# Editing a minibinder against a cyanobacterial UPF0102 protein

A glutamine sits in the middle of this binding site, a polar side chain on a helix lined with leucines. It belongs to our target, the UPF0102 protein NIES2104_25560 from Cyanophyceae. The binder is a 67-residue miniprotein that lays two helices across the site. All structures and binding changes here are computed, and none has been checked by experiment.

Target sequence: MDLPNSTSDLGTLGETFVAEWLQSQGAIVLAHQWNCRSGELDLVVKTADEIIAFVEVKTRSRGNWDSDGALSITLTKQRKILTAAQLFLLKHPEFENLPCRFDVALVRYTKKRGNPPTPATSPHLTKNQFSLQDYICNAFD

Starting binder: QRAGLSEEQFDQFSSAFEEFLDWFFDRLGERRGLSEEERLRAYAENFSRDARAAIREFRRLLEEAEQ

Computed backbone of the complex, before any changes:
Amino acid sequence: MDLPNSTSDLGTLGETFVAEWLQSQGAIVLAHQWNCRSGELDLVVKTADEIIAFVEVKTRSRGNWDSDGALSITLTKQRKILTAAQLFLLKHPEFENLPCRFDVALVRYTKKRGNPPTPATSPHLTKNQFSLQDYICNAFD
Amino acid sequence: QRAGLSEEQFDQFSSAFEEFLDWFFDRLGERRGLSEEERLRAYAENFSRDARAAIREFRRLLEEAEQ
Repeated sequence: MDLPNSTSDLGTLGETFVAEWLQSQGAIVLAHQWNCRSGELDLVVKTADEIIAFVEVKTRSRGNWDSDGALSITLTKQRKILTAAQLFLLKHPEFENLPCRFDVALVRYTKKRGNPPTPATSPHLTKNQFSLQDYICNAFD
Repeated sequence: QRAGLSEEQFDQFSSAFEEFLDWFFDRLGERRGLSEEERLRAYAENFSRDARAAIREFRRLLEEAEQ
């Protein structure tokens, strides 16, 4: 049974879209919405080049990225992501010796006007409404 | 020794590791007068090296405490 807020919200759908795009690039998804006391990691993947990427996903449905500062992640948020990434590596020693990086994915969601009602379980229609605006490697450097 | 932590061990030690990381982060660059933003950037730039070092040091401290 699906949870109403955790599996269908725009952010989670945007994260799923990015995960599928990364998989098409040869990555393996290691975790989605990985939680610890200090924070949450949106996506953790292992790239085809054997790099662990911690990916923060930002999804917008309206406005433009200029007004929000797409690369603006607060110092508090960056610190939480770095701490959560270290906890992930503590829990998963098999990845401890791989190089790591921190990426940001910028996703746009576009509503389709006038569409007839469709079941929420029609992922192809939902996927066509997402686009990857930018993918920023090493965003915290 | 190389096996991952059990769920109970991870829960037990994760808070201690977070406290260790807070101390480690606050000390990074403090003697050089770096700002918080500069310390975060340096940590992120060197994350692979520094994360391994922090995990190894934390494990060493745990082994000492169990004597």

That glutamine is the target's Q86, and the binder surrounds it with F17, L21, Y43, F47 and A51. Farther out, acidic binder residues pair with the target's R79 and K91. Each variant applies script-chosen edits to the baseline, meaning the best binder so far.

## 1. R2→E

R2→E is predicted to leave binding about the same. This position, in the binder's opening loop, only grazes the target's P93 as either arginine or glutamate. With so little contact, the sign of its charge seems unimportant. The starting design remains the baseline.

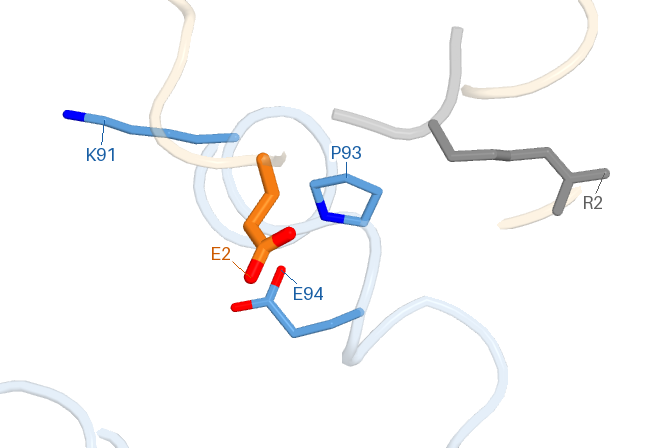
R2→E near the target's K91, P93 and E94, with the old binder laid onto the new pose, the old side chain gray, the new one orange and target residues blue. Throughout, dashed lines are the polar contacts of just the one model drawn; the description keeps to bonds found in a majority of the models.

## 2. G4→I/E37→I/E45→K/S48→L

G4→I/E37→I/E45→K/S48→L is a far poorer predicted binder. In the baseline, G4 brushes the target's P93. On helix 2, E37 and E45 rest against the target's L75 and D141, and S48 hydrogen-bonds to the target backbone at C100.

The variant cannot be placed reliably, so its contacts are unknown. Leucine's side chain cannot form a hydrogen bond, which makes S48→L one suspect, but any of the edits could be responsible. None is kept.

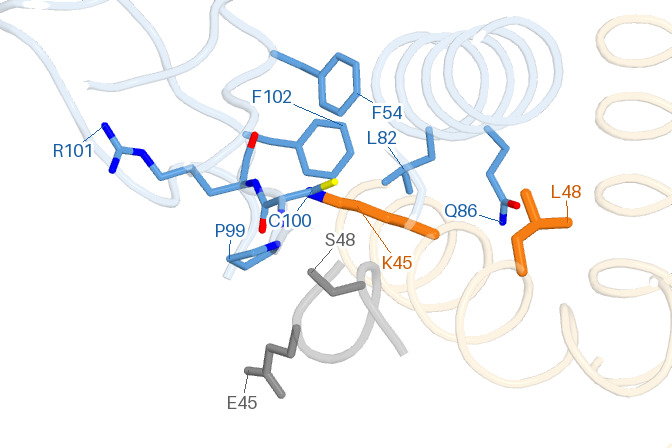
S48→L and E45→K, laid onto the earlier design's pose, with the target's P99, C100, R101 and F102.

## 3. G4→P/S15→A

G4→P/S15→A is predicted to boost binding. Where glycine skimmed the target's P93, proline settles against its E94. The binder's loop engages more closely too: R2 meets the target's P93, and L5 lies against the target's K91 and forms a backbone-to-backbone hydrogen bond with it. On helix 1, alanine gives up serine's hydrogen bond to the target's R37.

Proline restricts a backbone that glycine leaves flexible, so a steadier loop is a plausible explanation, though neither edit is tested alone. Both enter the baseline.

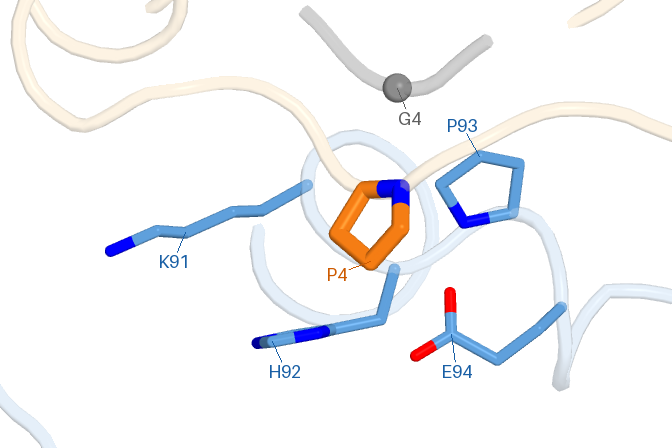
G4→P beside the target's K91, H92, P93 and E94.

## 4. A3→Y/R56→T

The predicted effect of A3→Y/R56→T is negative. In the loop, A3 lightly touches the target's P93, while the larger tyrosine finds no lasting partner. On helix 2, R56 forms a salt bridge with the target's E96, which short, neutral threonine cannot replace.

The binder's R52 gains a contact with the target's N97, but its L5 lets go of the target's K91. The missing bridge or a disturbed loop could account for the result. The baseline is unchanged.

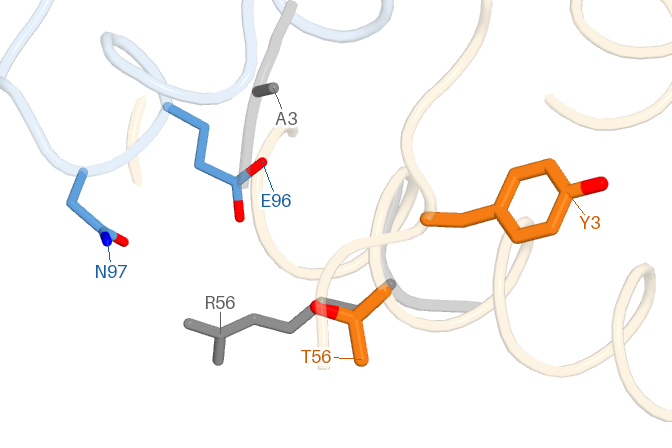
R56→T and A3→Y, shown with the target's E96 and N97.

## 5. F24→K

F24→K makes a better predicted binder. Neither side chain at this helix 1 position stays in contact with the target, so the effect appears indirect. The binder's F25, R41 and R52 gain contacts with the target's R79, D141 and N97, respectively, while its E36 loses a salt bridge to R79.

Lysine may suit this spot better than an oily ring, or shift how the helices sit, but the contacts do not settle the cause. K24 is carried forward.

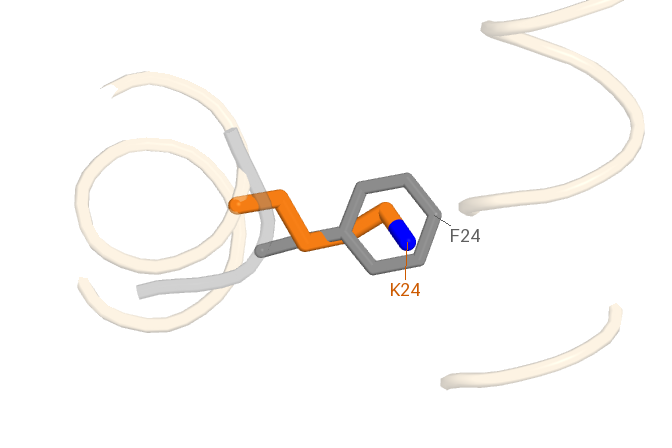
F24→K, with no target residue near enough to be drawn.

## 6. L40→V

L40→V is predicted to be harmless, with no clear gain. On helix 2, leucine spans the target's L75 and R79, and the shorter valine reaches only L75. The binder's A44 picks up the target's L82 as its R41 leaves D141. A smaller hydrophobic residue apparently serves here, but the baseline keeps leucine.

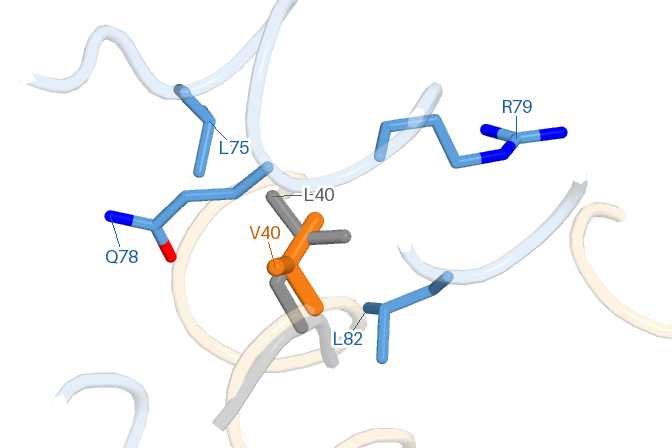
L40→V among the target's L75, Q78, R79 and L82.

## 7. E45→W

E45→W is predicted to diminish binding. Both residues lean from helix 2 onto the target's D141, so the large ring gains no new partner. Farther along, the binder's F58 loses contact with the target's L90. An acidic loop residue probably offers tryptophan little hydrophobic surface, although the local contacts do not explain the decline. E45 stays.

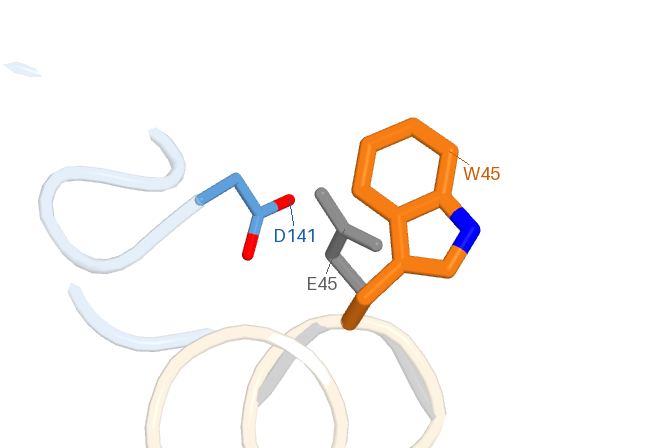
E45→W next to the target's D141.

## 8. F10→A

With F10→A, the design is a poorer predicted binder. The phenylalanine on helix 1 nestles against the target's W34, L87 and K91, and alanine holds none of them. The binder's loop also loses its contacts with the target's P93 and K91.

The binder's S14 now touches the target's L87, but that seems a poor substitute for a ring covering an aromatic and aliphatic patch. The baseline retains F10.

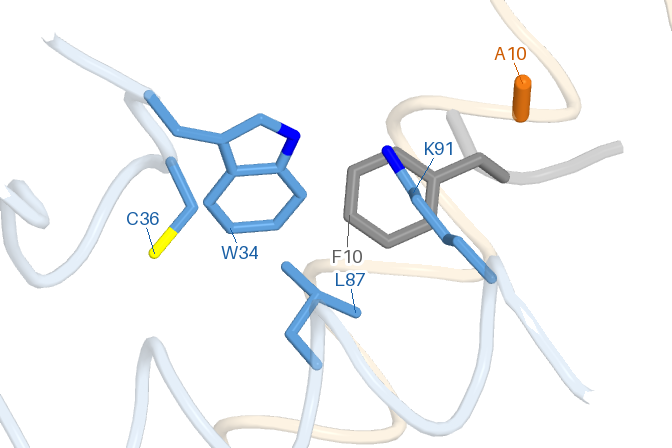
F10→A facing the target's W34, C36, L87 and K91.

## 9. L5→I/F47→L

The predicted effect of L5→I/F47→L is strongly negative. From helix 2, F47 fills a pocket formed by the target's L82, A85, Q86, L89, C100 and F102. Leucine reaches the target's F54 but loses L82, A85 and L89, and the neighboring S48 loses its hydrogen bond to C100.

In the loop, isoleucine still touches the target's K91, but without leucine's backbone hydrogen bond or its contact with L90. An underfilled pocket is a likely cause, and the loop may contribute. Both edits are dropped.

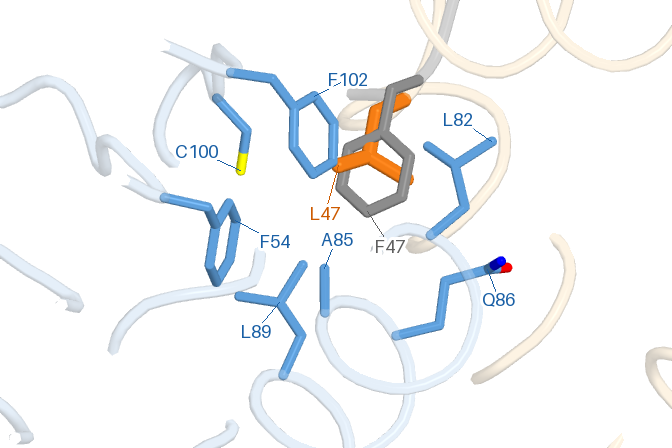
F47→L among the target's F54, L82, A85, Q86, L89, C100 and F102.

## 10. A15→Q/F17→I/R41→Y/A44→Y

A15→Q/F17→I/R41→Y/A44→Y is predicted to be very harmful. On the baseline's helix 1, A15 touches the target's R37, and F17 covers its Q86, L87 and L90. On helix 2, R41 hydrogen-bonds to the target's D141 backbone, and A44 meets its F140.

No dependable pose emerges for the variant. Removing the ring at 17 could uncover the leucines, and tyrosine could be too bulky at 44, but both ideas are conjecture. The baseline stands.

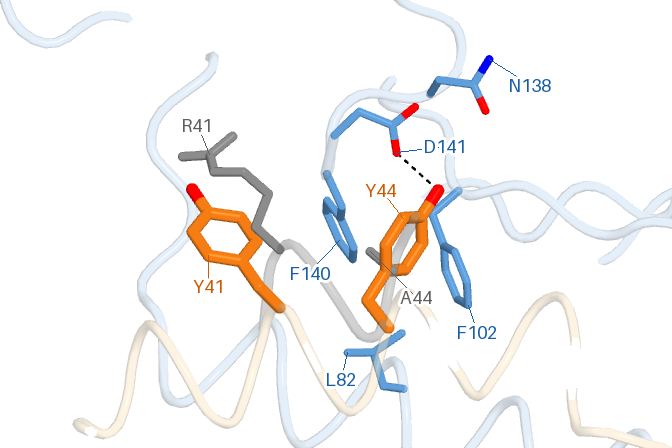
A44→Y and R41→Y near the target's L82, F102, N138, F140 and D141.

## 11. E7→D/L40→K/E45→D/R59→W

E7→D/L40→K/E45→D/R59→W is a poorer predicted binder. On helix 1, D7 preserves the salt bridge to the target's K91. On helix 2, K40 keeps the target's L75, leaves R79, reaches T74 and Q78, and hydrogen-bonds to the I73 backbone. The shorter D45 falls away from the target's D141. W59 trades a salt bridge with the target's E96 for contact with P93 and a hydrogen bond to the L90 backbone.

The binder's E37, R41 and Y43 also lose packing, while L21, D22 and F25 gain contacts. A charge beside a leucine or the broken bridge may outweigh those gains. None of the edits is kept.

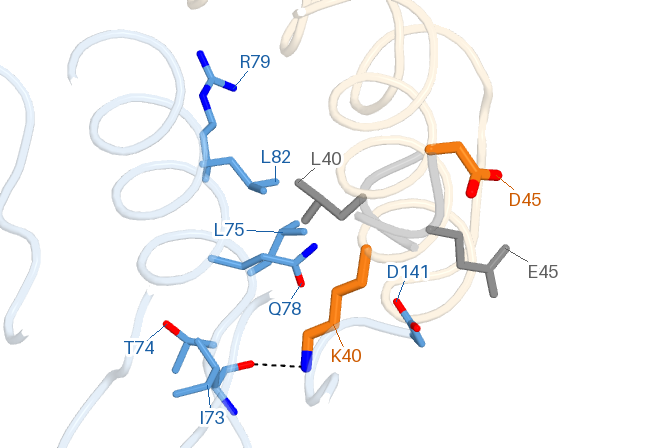
L40→K and E45→D with the target's I73, T74, L75, Q78, R79 and D141.

## 12. F25→M

F25→M is predicted to be harmful. The ring on helix 1 lies against the target's R79, which methionine hardly reaches. The binder's E36 regains its salt bridge to R79 and its E18 meets T83, but its loop slips off the target's P93 and K91. A flat ring probably supports arginine better than a flexible chain does. F25 remains.

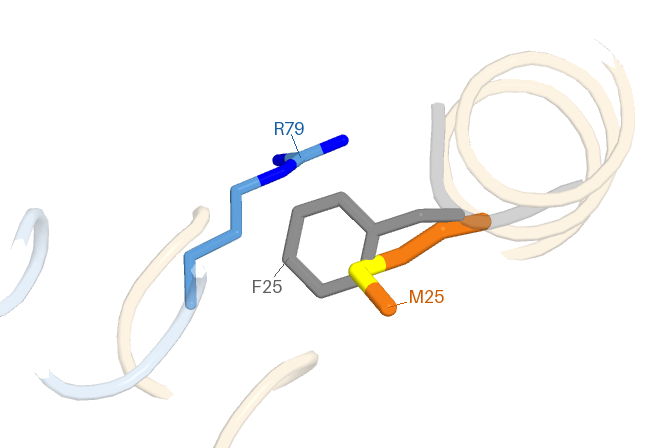
F25→M beside the target's R79.

## 13. L21→V/A44→I/S48→D/D50→Y

The predicted effect of L21→V/A44→I/S48→D/D50→Y is positive. On helix 1, valine keeps leucine's contact with the target's Q86. On helix 2, I44 retains the target's F140 and extends to L82. D48 preserves the hydrogen bond to the target's C100 backbone and adds contact with P99. Y50 just brushes Q86, where aspartate had no steady partner.

Fuller packing on either side of the binder's F47 is a reasonable explanation, though no single edit can claim the credit. The binder's L5 loses its hydrogen bond to the target's K91, so that bond appears dispensable. All four edits join the baseline.

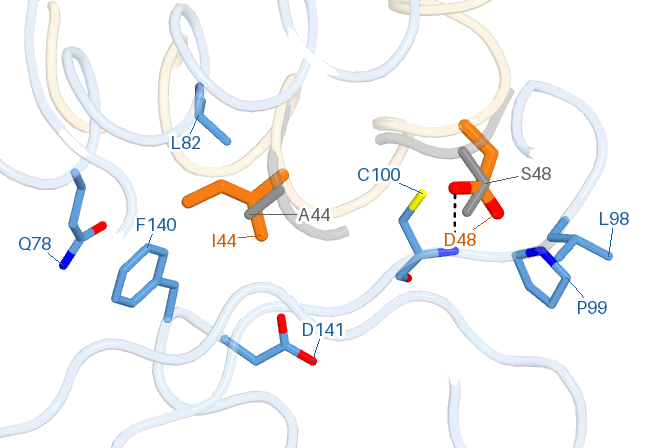
A44→I and S48→D with the target's L82, P99, C100 and F140.

## 14. F10→H/E19→R/L40→F/F47→M

F10→H/E19→R/L40→F/F47→M is predicted to diminish binding sharply. In the baseline, F10 covers the target's W34 patch, E19 pairs with its R37, L40 fits among its L75, Q78, R79 and L82, and F47 fills the pocket.

The variant's pose is too uncertain to read. Chemically, it makes one hydrophobic anchor more polar, removes another's ring, adds bulk at 40 and sets arginine against arginine. Any of these could hurt, and none is adopted.

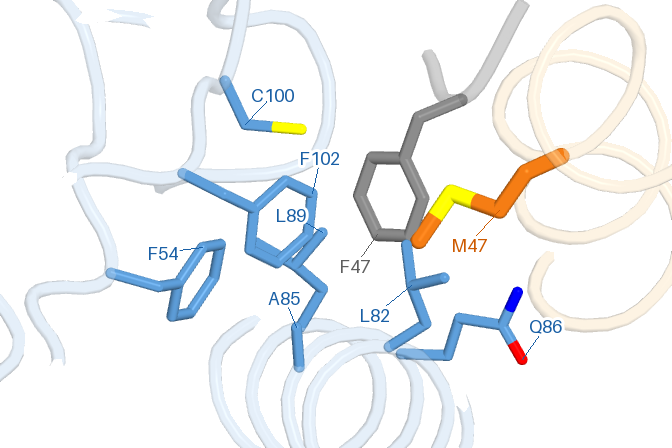
F47→M with the target's F54, L82, A85, Q86, L89, C100 and F102.

## 15. E37→Q

For E37→Q, the predicted effect is roughly neutral. Glutamate and glutamine are similar in shape, and both rest on the target's L75 from helix 2. That contact presumably has no need of a charge. The baseline keeps E37.

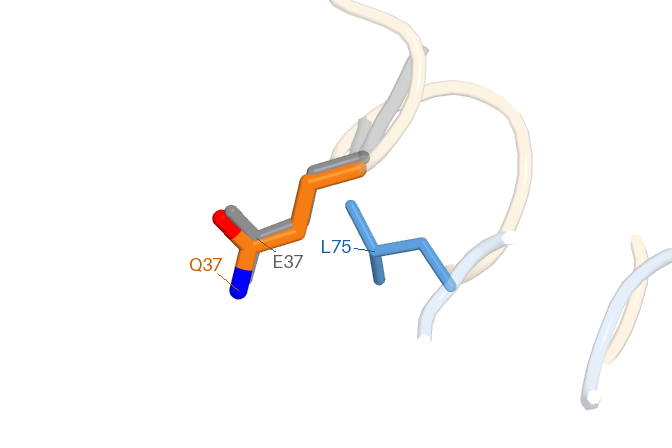
E37→Q next to the target's L75.

## 16. E18→F/D26→E

E18→F/D26→E gives a poorer predicted binder. From helix 1, E18 hydrogen-bonds to the target's backbone at R37 and S38, and to the S38 side chain. Phenylalanine still touches the target's R37, S38 and T83, but makes none of those bonds and loses C36 and L87.

E26 maintains aspartate's salt bridge with the target's R79, and the binder's E7 and R56 gain bridges to K91 and E96. The lost hydrogen bonds are the likelier cause, though the edits are not separated. Neither is kept.

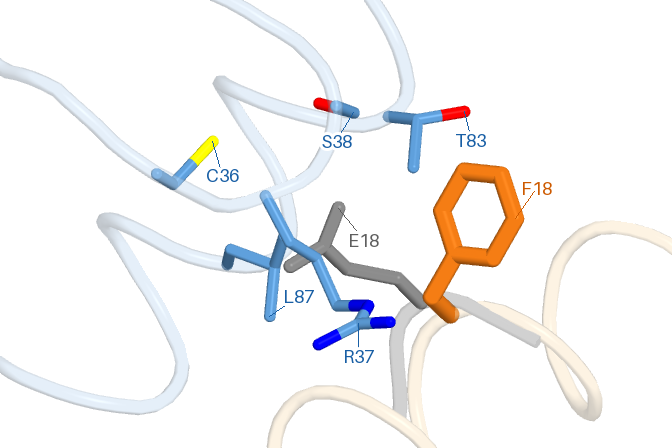
E18→F against the target's C36, R37, S38, T83 and L87.

## 17. E36→N

E36→N makes little difference to predicted binding. Glutamate on helix 2 forms a salt bridge with the target's R79, while asparagine has no lasting contact. The binder's D22 and D26 also pair with that arginine, which may make this bridge redundant. The baseline is unchanged.

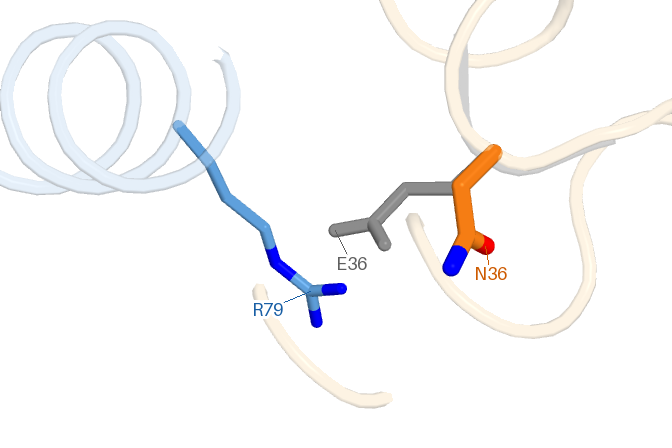
E36→N near the target's R79.

## The final design

Variant 13 is the best overall, and a far better predicted binder than the starting design, with a confidently modelled interface. It carries G4→P/S15→A/L21→V/F24→K/A44→I/S48→D/D50→Y.

Final binder: QRAPLSEEQFDQFSAAFEEFVDWKFDRLGERRGLSEEERLRAYIENFDRYARAAIREFRRLLEEAEQ

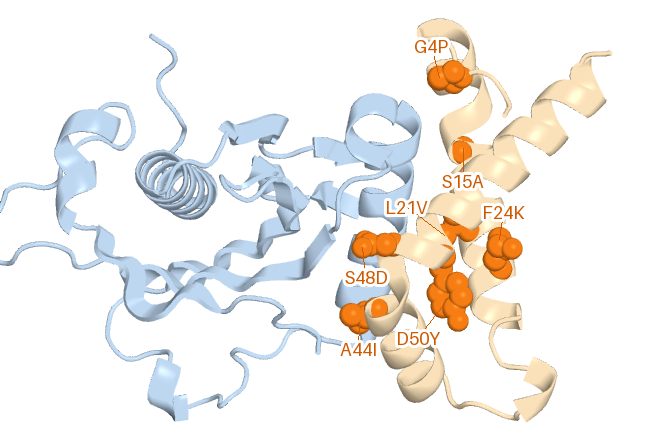
The whole final complex, with the target pale blue, the binder pale orange and side chains that differ from the start as orange spheres.

## What this target wants

The predictions favor aromatic side chains along the target helix that carries Q86. The binder's F47 fills the pocket by L82 and F102, F17 covers L87 and L90, F10 reaches W34, F25 supports R79, and Y43 hydrogen-bonds to Q86 itself. Single edits support keeping the rings at 10 and 25, while the evidence for 17 and 47 comes from combined edits. Medium aliphatic residues suit the neighboring binder positions: leucine or valine at 40, and isoleucine at 44.

Around that core, the models favor well-placed polar groups. The binder's E18 bonds to the target's R37–S38 loop, and serine or aspartate at 48 bonds to its C100 backbone. Acidic binder residues face the target's R37 and R79, and R59 faces its E96. Binder positions 2, 36 and 37 tolerate the changes of charge tried. Lysine is preferred to phenylalanine at 24, and proline at 4 is favored together with alanine at 15.

The predictions argue against shrinking the aromatic anchors, replacing the hydrogen-bonding residues at 18 and 48 with hydrophobic ones, and adding large rings at edge positions such as 3 and 45, where they find nothing new to cover.